Scientist: The target is a phosphate ABC transporter substrate-binding protein from a Gammaproteobacteria bacterium.

Target sequence: MFTASAKLLVAALLTAGCALARAADLYVICNAHVSLSPADVRDLFLGEKQFAGAVKLVPVDNGAAQTMFLGKVLQMNLAKYSTTWTKKSFRDGLNPPLVADSDAEALAMVKRTPGACSYVTTLAGVDVVVVSKQ

Starting minibinder: DPNVEELMQMLDFFEMLQRSLAENWRSMSEAQVMDDIQDFLDMTEIIEAQIEWIREARRTGRGGRRPRRQ

A model of the two together, with the target as the first chain:
């Protein structure tokens, strides 16, 4: 009895450990009334898309997950991303995204800000739209 | 001076771009390298424009941040 229970507990712990040690997932999230395709996420964060229907979009970067987002979703590094926004700001007058300090802050900003989208690695207790999982 | 602070930020990004290209060019396609070189040239143009704004602001005694384009 104890031996079989111990084997099941160890297997559960190893399975849970593997899930926790797995490369972090990345969730692109938006405010409840935003409708974006995964393809639109790139254009949003590069300043090429300002609206989804009548809704003004508000991209929010997350400093805790930014390197992962840039690599996985935009296929660029911070140098290229920063250059892109410097050019957009100078030439087109667009403001770069505000930068949240954490998943919790990014999630809070998305929940309270109409049109906001961001990304997080941990998604808990949600009232947001999940646009994609990477 | 906020215009000088913005110039320093532009110079920081310029250095970051140069370092990234210097470290990574061997693993990049020729098209990617040429695209990054164009970004480098574009940043030079932007930095020169910011310097001219600062010079003009100081010549006329104006303060304040450079207006952004529409």
């Amino acid at each position: 009895m104890f031996t079989a229970s111990a084997k099941l507990l160890v297997a559960a712990l190893l399975t849970a450990g593997c899930a926790l040690a797995r490369a972090a997932d990345l969730y692109v999230i938006c405010n409840a009334h935003v409708s974006l395709s995964p393809a639109d996420v790139r254009d949003l964060f590069l300043g090429e898309k300002q609206f989804a229907g009548a809704v003004k979009l508000v991209p929010v970067d997350n400093g805790a997950a930014q390197t992962m987002f840039l690599g996985k979703v935009l296929q660029m590094n911070l140098a290229k991303y920063s250059t892109t926004w410097t050019k957009k700001s100078f030439r087109d007058g667009l403001n770069p995204p505000l930068v949240a300090d954490s998943d919790a802050e990014a999630l809070a900003m998305v929940k309270r800000t109409p049109g906001a989208c961001s990304y997080v690695t941990t998604l808990a207790g949600v009232d947001v739209v999940v646009v994609s999982k990477q | 001076d906020p215009n000088v602070e913005e110039l320093m930020q532009m110079l920081d990004f310029f250095e970051m771009l140069q370092r990234s290209l210097a470290e990574n060019w061997r693993s990049m396609s020729e098209a990617q390298v040429m695209d990054d070189i164009q970004d480098f040239l574009d940043m030079t143009e932007i930095i020169e424009a910011q310097i001219e704004w600062i010079r003009e602001a100081r010549r006329t005694g104006r303060g304040g941040r450079r207006p952004r384009r529409q």

Colleague: Every structure and every change in binding here is a prediction, not a measurement.

Scientist: Does Q70K undermine what the starting design does well?

Colleague: No, it is predicted to keep pace. Neither glutamine nor lysine at the binder's tail end makes lasting contact with the target, which probably makes the added charge unimportant. The starting design remains our baseline.

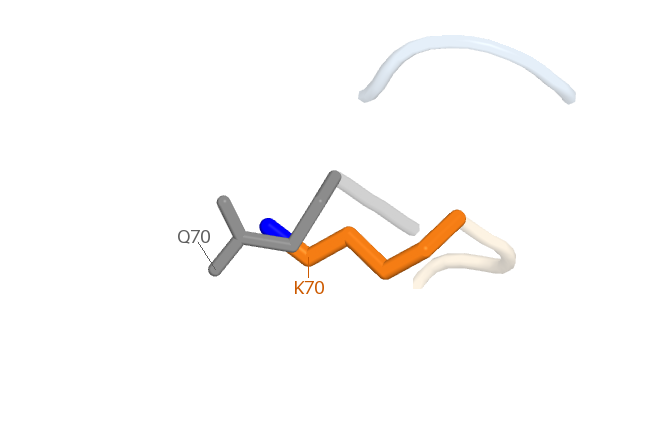
Q70K, with the old side chain gray and the new orange; target residues, otherwise blue, are too distant to appear. In every panel, a dashed line is a polar contact in that particular model; the text goes by what most predictions agree on, which may be fewer bonds.

Scientist: Is binding preserved in the mutant with L17F and D42A?

Colleague: No, predicted binding is sharply reduced. Asp42, on the binder's second helix, forms salt bridges with target Lys87 and Arg91, which alanine cannot make. On the first helix, Phe17 rests against target Thr83, which Leu17 only grazed. The binder shifts, and its Met16 leaves target Leu78 and Ala79. Lost charge pairing is a plausible cause, but either replacement could contribute.

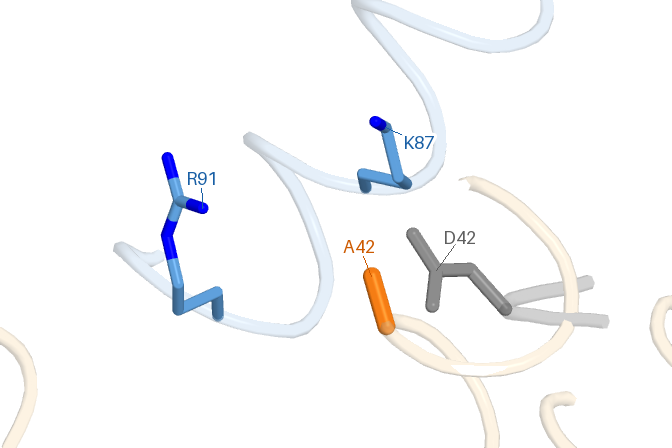
D42A beside target Lys87 and Arg91.

Scientist: Does D35G weaken or strengthen the association?

Colleague: Neither, in the predictions. Glycine gives up the salt bridge between second-helix Asp35 and target Lys80. Binder Asp36 and Asp39 also pair with that lysine and may cover the loss. The baseline stays.

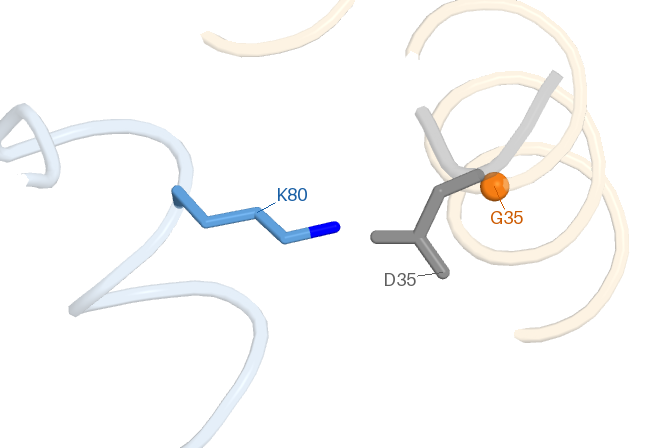
D35G beside target Lys80.

Scientist: Should I expect M8F to leave binding intact, or change it?

Colleague: Expect it to stay intact. Neither methionine nor phenylalanine at this first-helix position settles against the target, so the ring seems to add nothing and isn't kept.

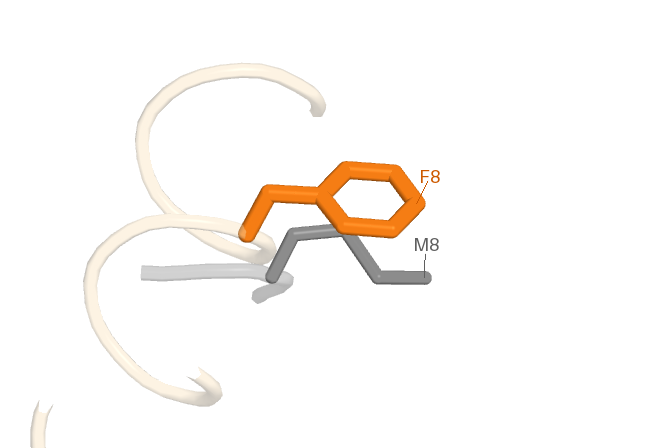
M8F, with no target residue near enough to show.

Scientist: Is binding worse or better with S20N and T60Q?

Colleague: Worse, as modelled. First-helix Asn20 hydrogen-bonds to target Asn77 as serine did, and second-helix position 60 has no stable contact either way. Binder Leu17 even gains packing against target Thr83. These contacts don't explain the decline or single out either replacement.

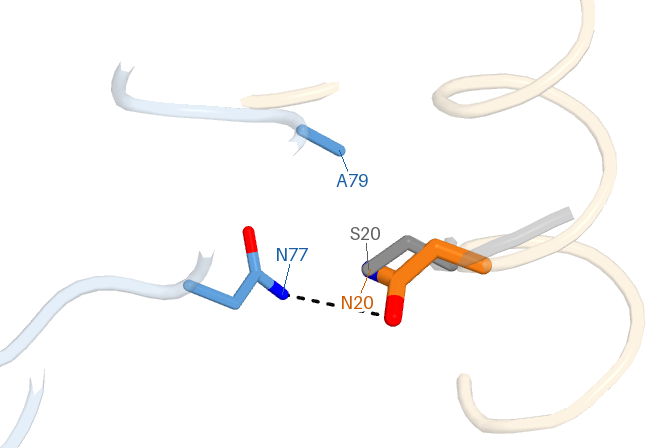
S20N beside target Asn77 and Ala79.

Scientist: Does G63P leave binding intact?

Colleague: Yes, predicted binding is essentially untouched. Proline restricts a backbone much more than glycine, but neither engages the target from this binder loop. The baseline keeps glycine.

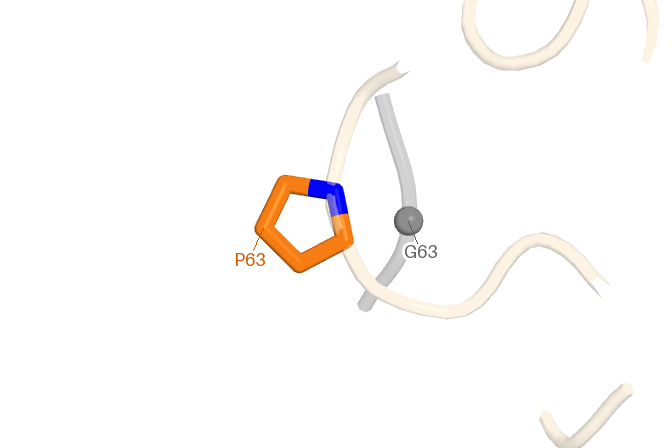
G63P, overlaid in the new pose, with no target residue nearby.

Scientist: Does S20D undermine what the baseline does well?

Colleague: No, it is predicted to build on it, and this mutant becomes the baseline. Binder position 20 loses its hydrogen bond to target Asn77, and the pose changes. On the first helix, Glu6 and Gln9 now lie against target Phe90, Phe13 trades target Ser82 for Thr83, and Met16 leaves target Leu78 and Ala79. Since the aspartate has no regular partner, the benefit may come from this repacking.

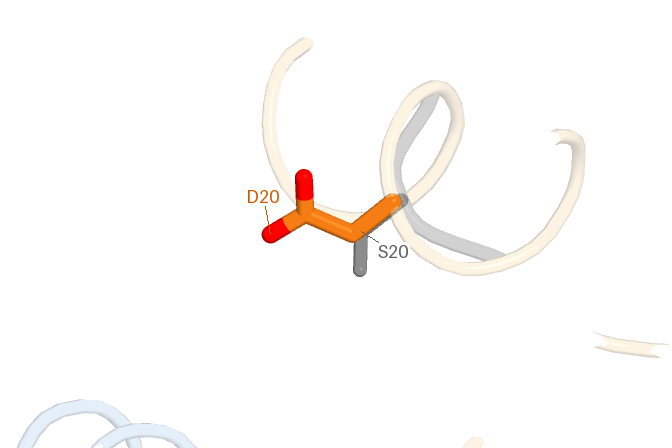
S20D, overlaid in the new pose, with no target residue in range.

Scientist: Is binding preserved in the M10K mutant?

Colleague: No, it is predicted to fall steeply. In the baseline, first-helix Met10 nestles against target Phe90. With lysine, the binder can't be placed reliably, so its contacts are unknown. A charge may be costly where a nonpolar chain met the ring.

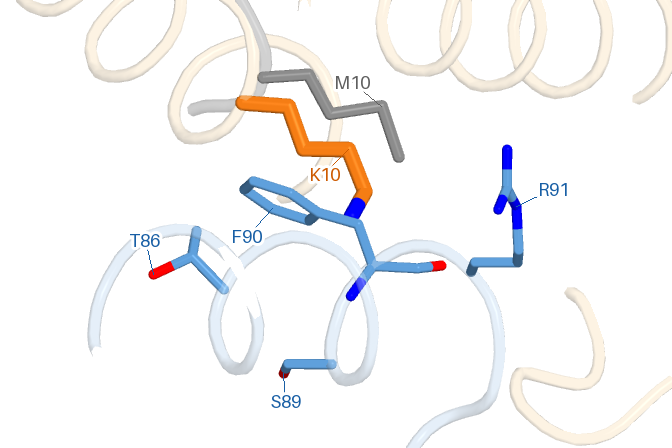
M10K, overlaid on the earlier pose, with target Thr86, Ser89, Phe90 and Arg91.

Scientist: Does E6D weaken or strengthen the association?

Colleague: It greatly weakens the modelled association. Aspartate keeps the charge of binder Glu6 but is one carbon shorter, and loses the contact with target Phe90. Binder Gln9 also leaves that ring, while Met16 returns to target Leu78 and Ala79. Charge alone appears insufficient here.

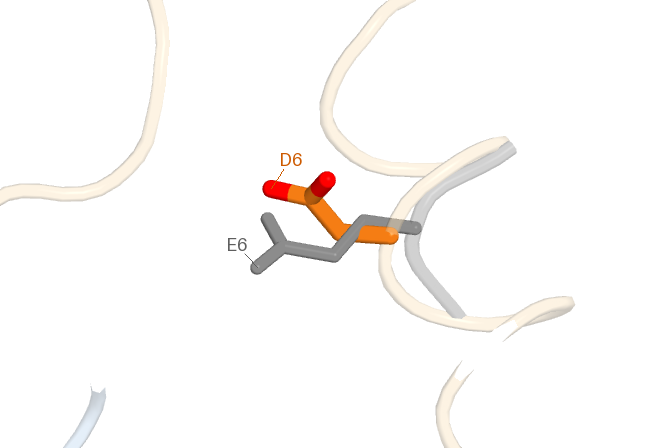
E6D, overlaid in the new pose, with no target residue nearby.

Scientist: Should I expect M10N to leave binding intact, or change it?

Colleague: Expect a large change for the worse. Binder Asn10 only brushes target Thr86, and positions 6, 9 and 10 all let go of target Phe90. Binder Asp20 gains a hydrogen bond to target Asn77, but a short polar amide seems a poor substitute for methionine's packing.

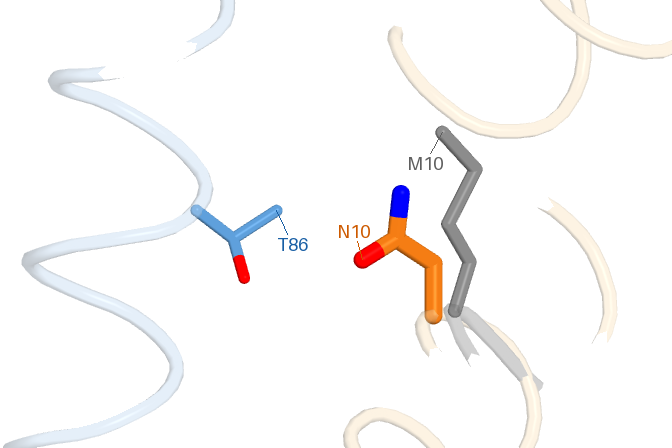
M10N, overlaid in the new pose, beside target Thr86.

Scientist: Is binding worse or better with M10Y?

Colleague: Much worse, by prediction. Tyrosine sits against target Thr86 instead of Phe90, and binder Glu6 and Gln9 again leave that ring as the pose moves. A bulky, rigid side chain probably can't fit where flexible methionine does.

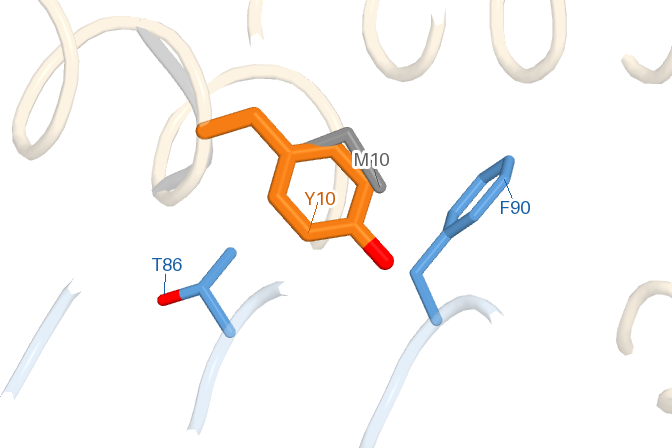
M10Y, overlaid in the new pose, with target Thr86 and Phe90.

Scientist: Does M10V leave binding intact?

Colleague: No, it impairs predicted binding, though less severely. Valine also swaps target Phe90 for Thr86, and binder Phe13 moves from target Thr83 to Ser82. Staying nonpolar may soften the loss, but this baseline's pose seems to need methionine's reach.

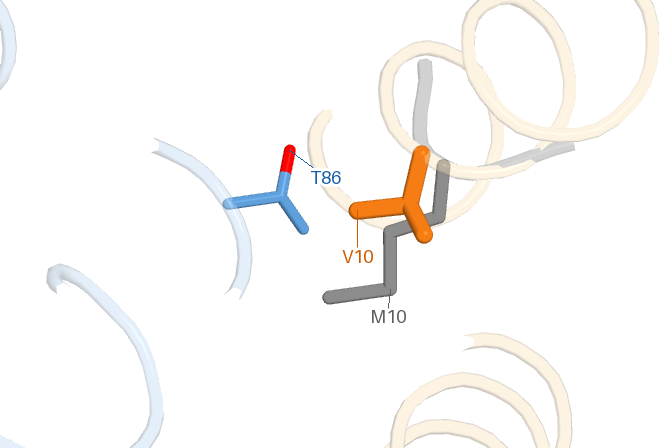
M10V, overlaid in the new pose, beside target Thr86.

Scientist: Does A22R undermine what the baseline does well?

Colleague: Yes, the predictions say it does. Neither alanine nor arginine holds the target from this first-helix position, yet the binder shifts and its Glu6 and Gln9 lose target Phe90. The effect looks indirect, and the contacts don't reveal its cause.

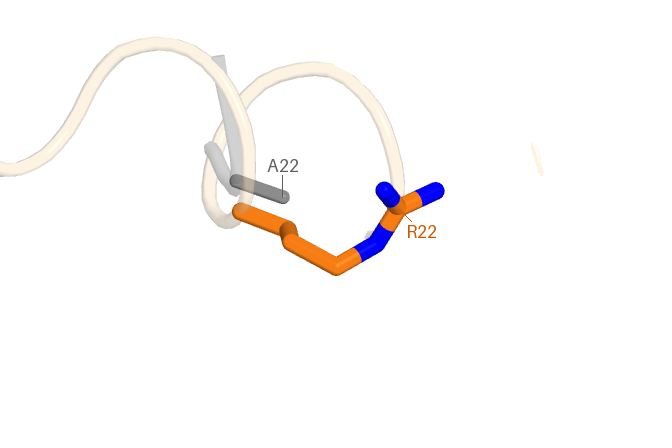
A22R, overlaid in the new pose, with no target residue in range.

Scientist: Is binding preserved in the E6L mutant?

Colleague: No, computed binding is greatly reduced. Leucine fails to take over glutamate's contact with target Phe90, and binder Gln9 and Met10 lose the ring too. Together with E6D, this suggests that the pose depends on both glutamate's length and its polar end.

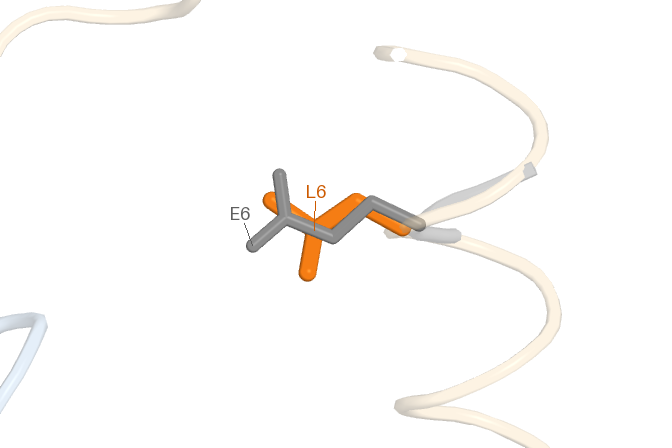
E6L, overlaid in the new pose, with no target residue close by.

Scientist: Do E6Y and D39W together weaken or strengthen the association?

Colleague: They are predicted to weaken it severely, and no trustworthy pose emerges. In the baseline, binder Glu6 meets target Phe90, while second-helix Asp39 bridges target Lys80 and Lys87 and touches Thr83. Tryptophan would put neutral bulk between those positive charges, but the two replacements can't be judged separately.

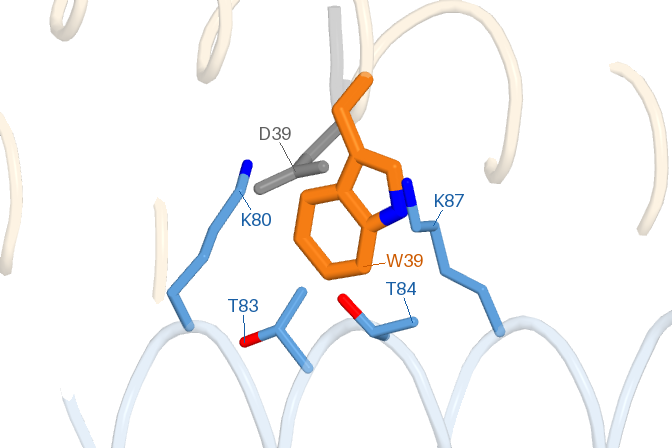
D39W, overlaid on the earlier pose, with target Lys80, Thr83, Thr84 and Lys87.

Scientist: Should I expect F13V to leave binding intact, or change it?

Colleague: Expect a change for the better; it joins S20D in the baseline. First-helix Phe13 spanned target Thr83, Thr86 and Phe90, whereas valine tucks against Ser82 and Thr83. Binder Glu6, Gln9 and Met10 release target Phe90, but Met16 regains target Leu78 and Ala79, and Asp20 hydrogen-bonds to target Asn77. Similar shifts accompanied losses while Phe13 was present, so the smaller side chain may suit this arrangement better.

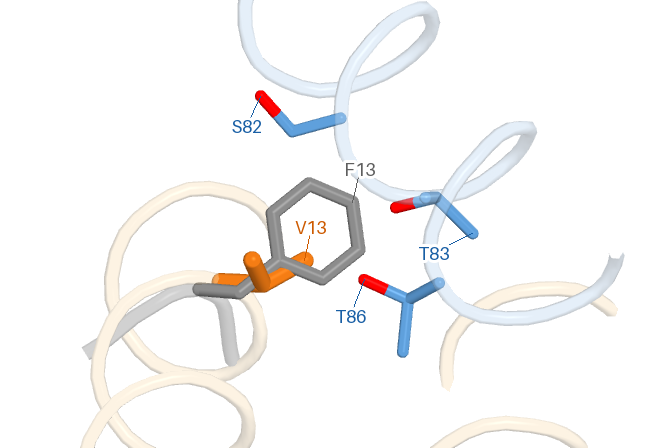
F13V, overlaid in the new pose, with target Ser82, Thr83 and Thr86.

Scientist: Is binding worse or better with M10V and L21F?

Colleague: Better, as predicted, and both are kept. Binder Val10 packs against target Thr86, which Met10 only skimmed in this baseline. First-helix position 21 has no lasting contact as leucine or phenylalanine, and binder Arg68 loses a hydrogen bond to target Ser89, though it has one to that residue's backbone. Valine may be acceptable now because methionine had already left target Phe90, but neither replacement can take sole credit.

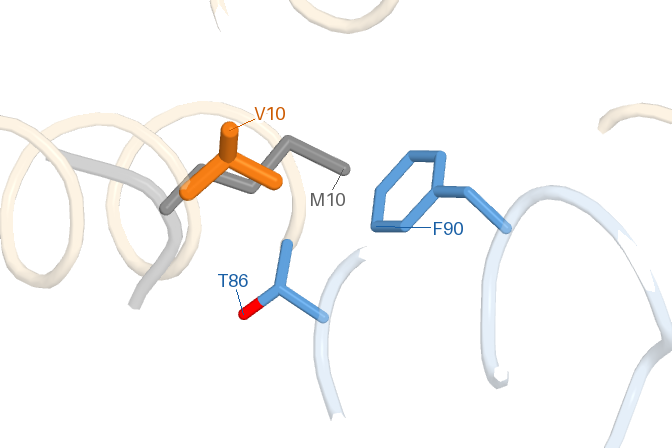
M10V beside target Thr86 and Phe90.

Scientist: Which design is best overall?

Colleague: The one carrying M10V, F13V, S20D and L21F. Its interface is modelled with confidence, and its predicted binding is far better than the start's.

Its sequence is: DPNVEELMQVLDVFEMLQRDFAENWRSMSEAQVMDDIQDFLDMTEIIEAQIEWIREARRTGRGGRRPRRQ

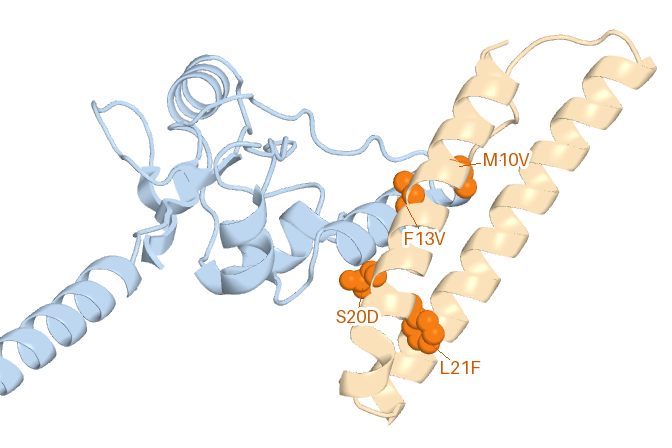
The final complex, with the target pale blue, the binder pale orange and side chains that differ from the start as orange spheres.

Scientist: What does this target want from a binder?

Colleague: The predictions favor acidic side chains facing its basic ones: binder Asp35, Asp36 and Asp39 around target Lys80, binder Asp39 and Asp42 at target Lys87, and binder Asp42 at target Arg91. Asp35 seems dispensable on its own. Nonpolar packing runs alongside, with binder Met43 on target Thr83 and Thr86, and binder Ile46 on target Lys87 and Phe90. The binder's loop residues Arg66 and Arg68 hydrogen-bond to the target backbone at Phe90 and Ser89.

On the first helix, they favor compact valine at 13, nonpolar Met16 against target Leu78 and Ala79, and aspartate at 20 near target Asn77. Binder Val10 is favored in the company of Val13 and Phe21.

They argue against the mutants that remove binder Asp39 or Asp42, although each carries a second replacement, and against replacing Glu6 or Met10 while those residues rest on target Phe90. Which side chain suits a position appears to depend on how the whole helix sits.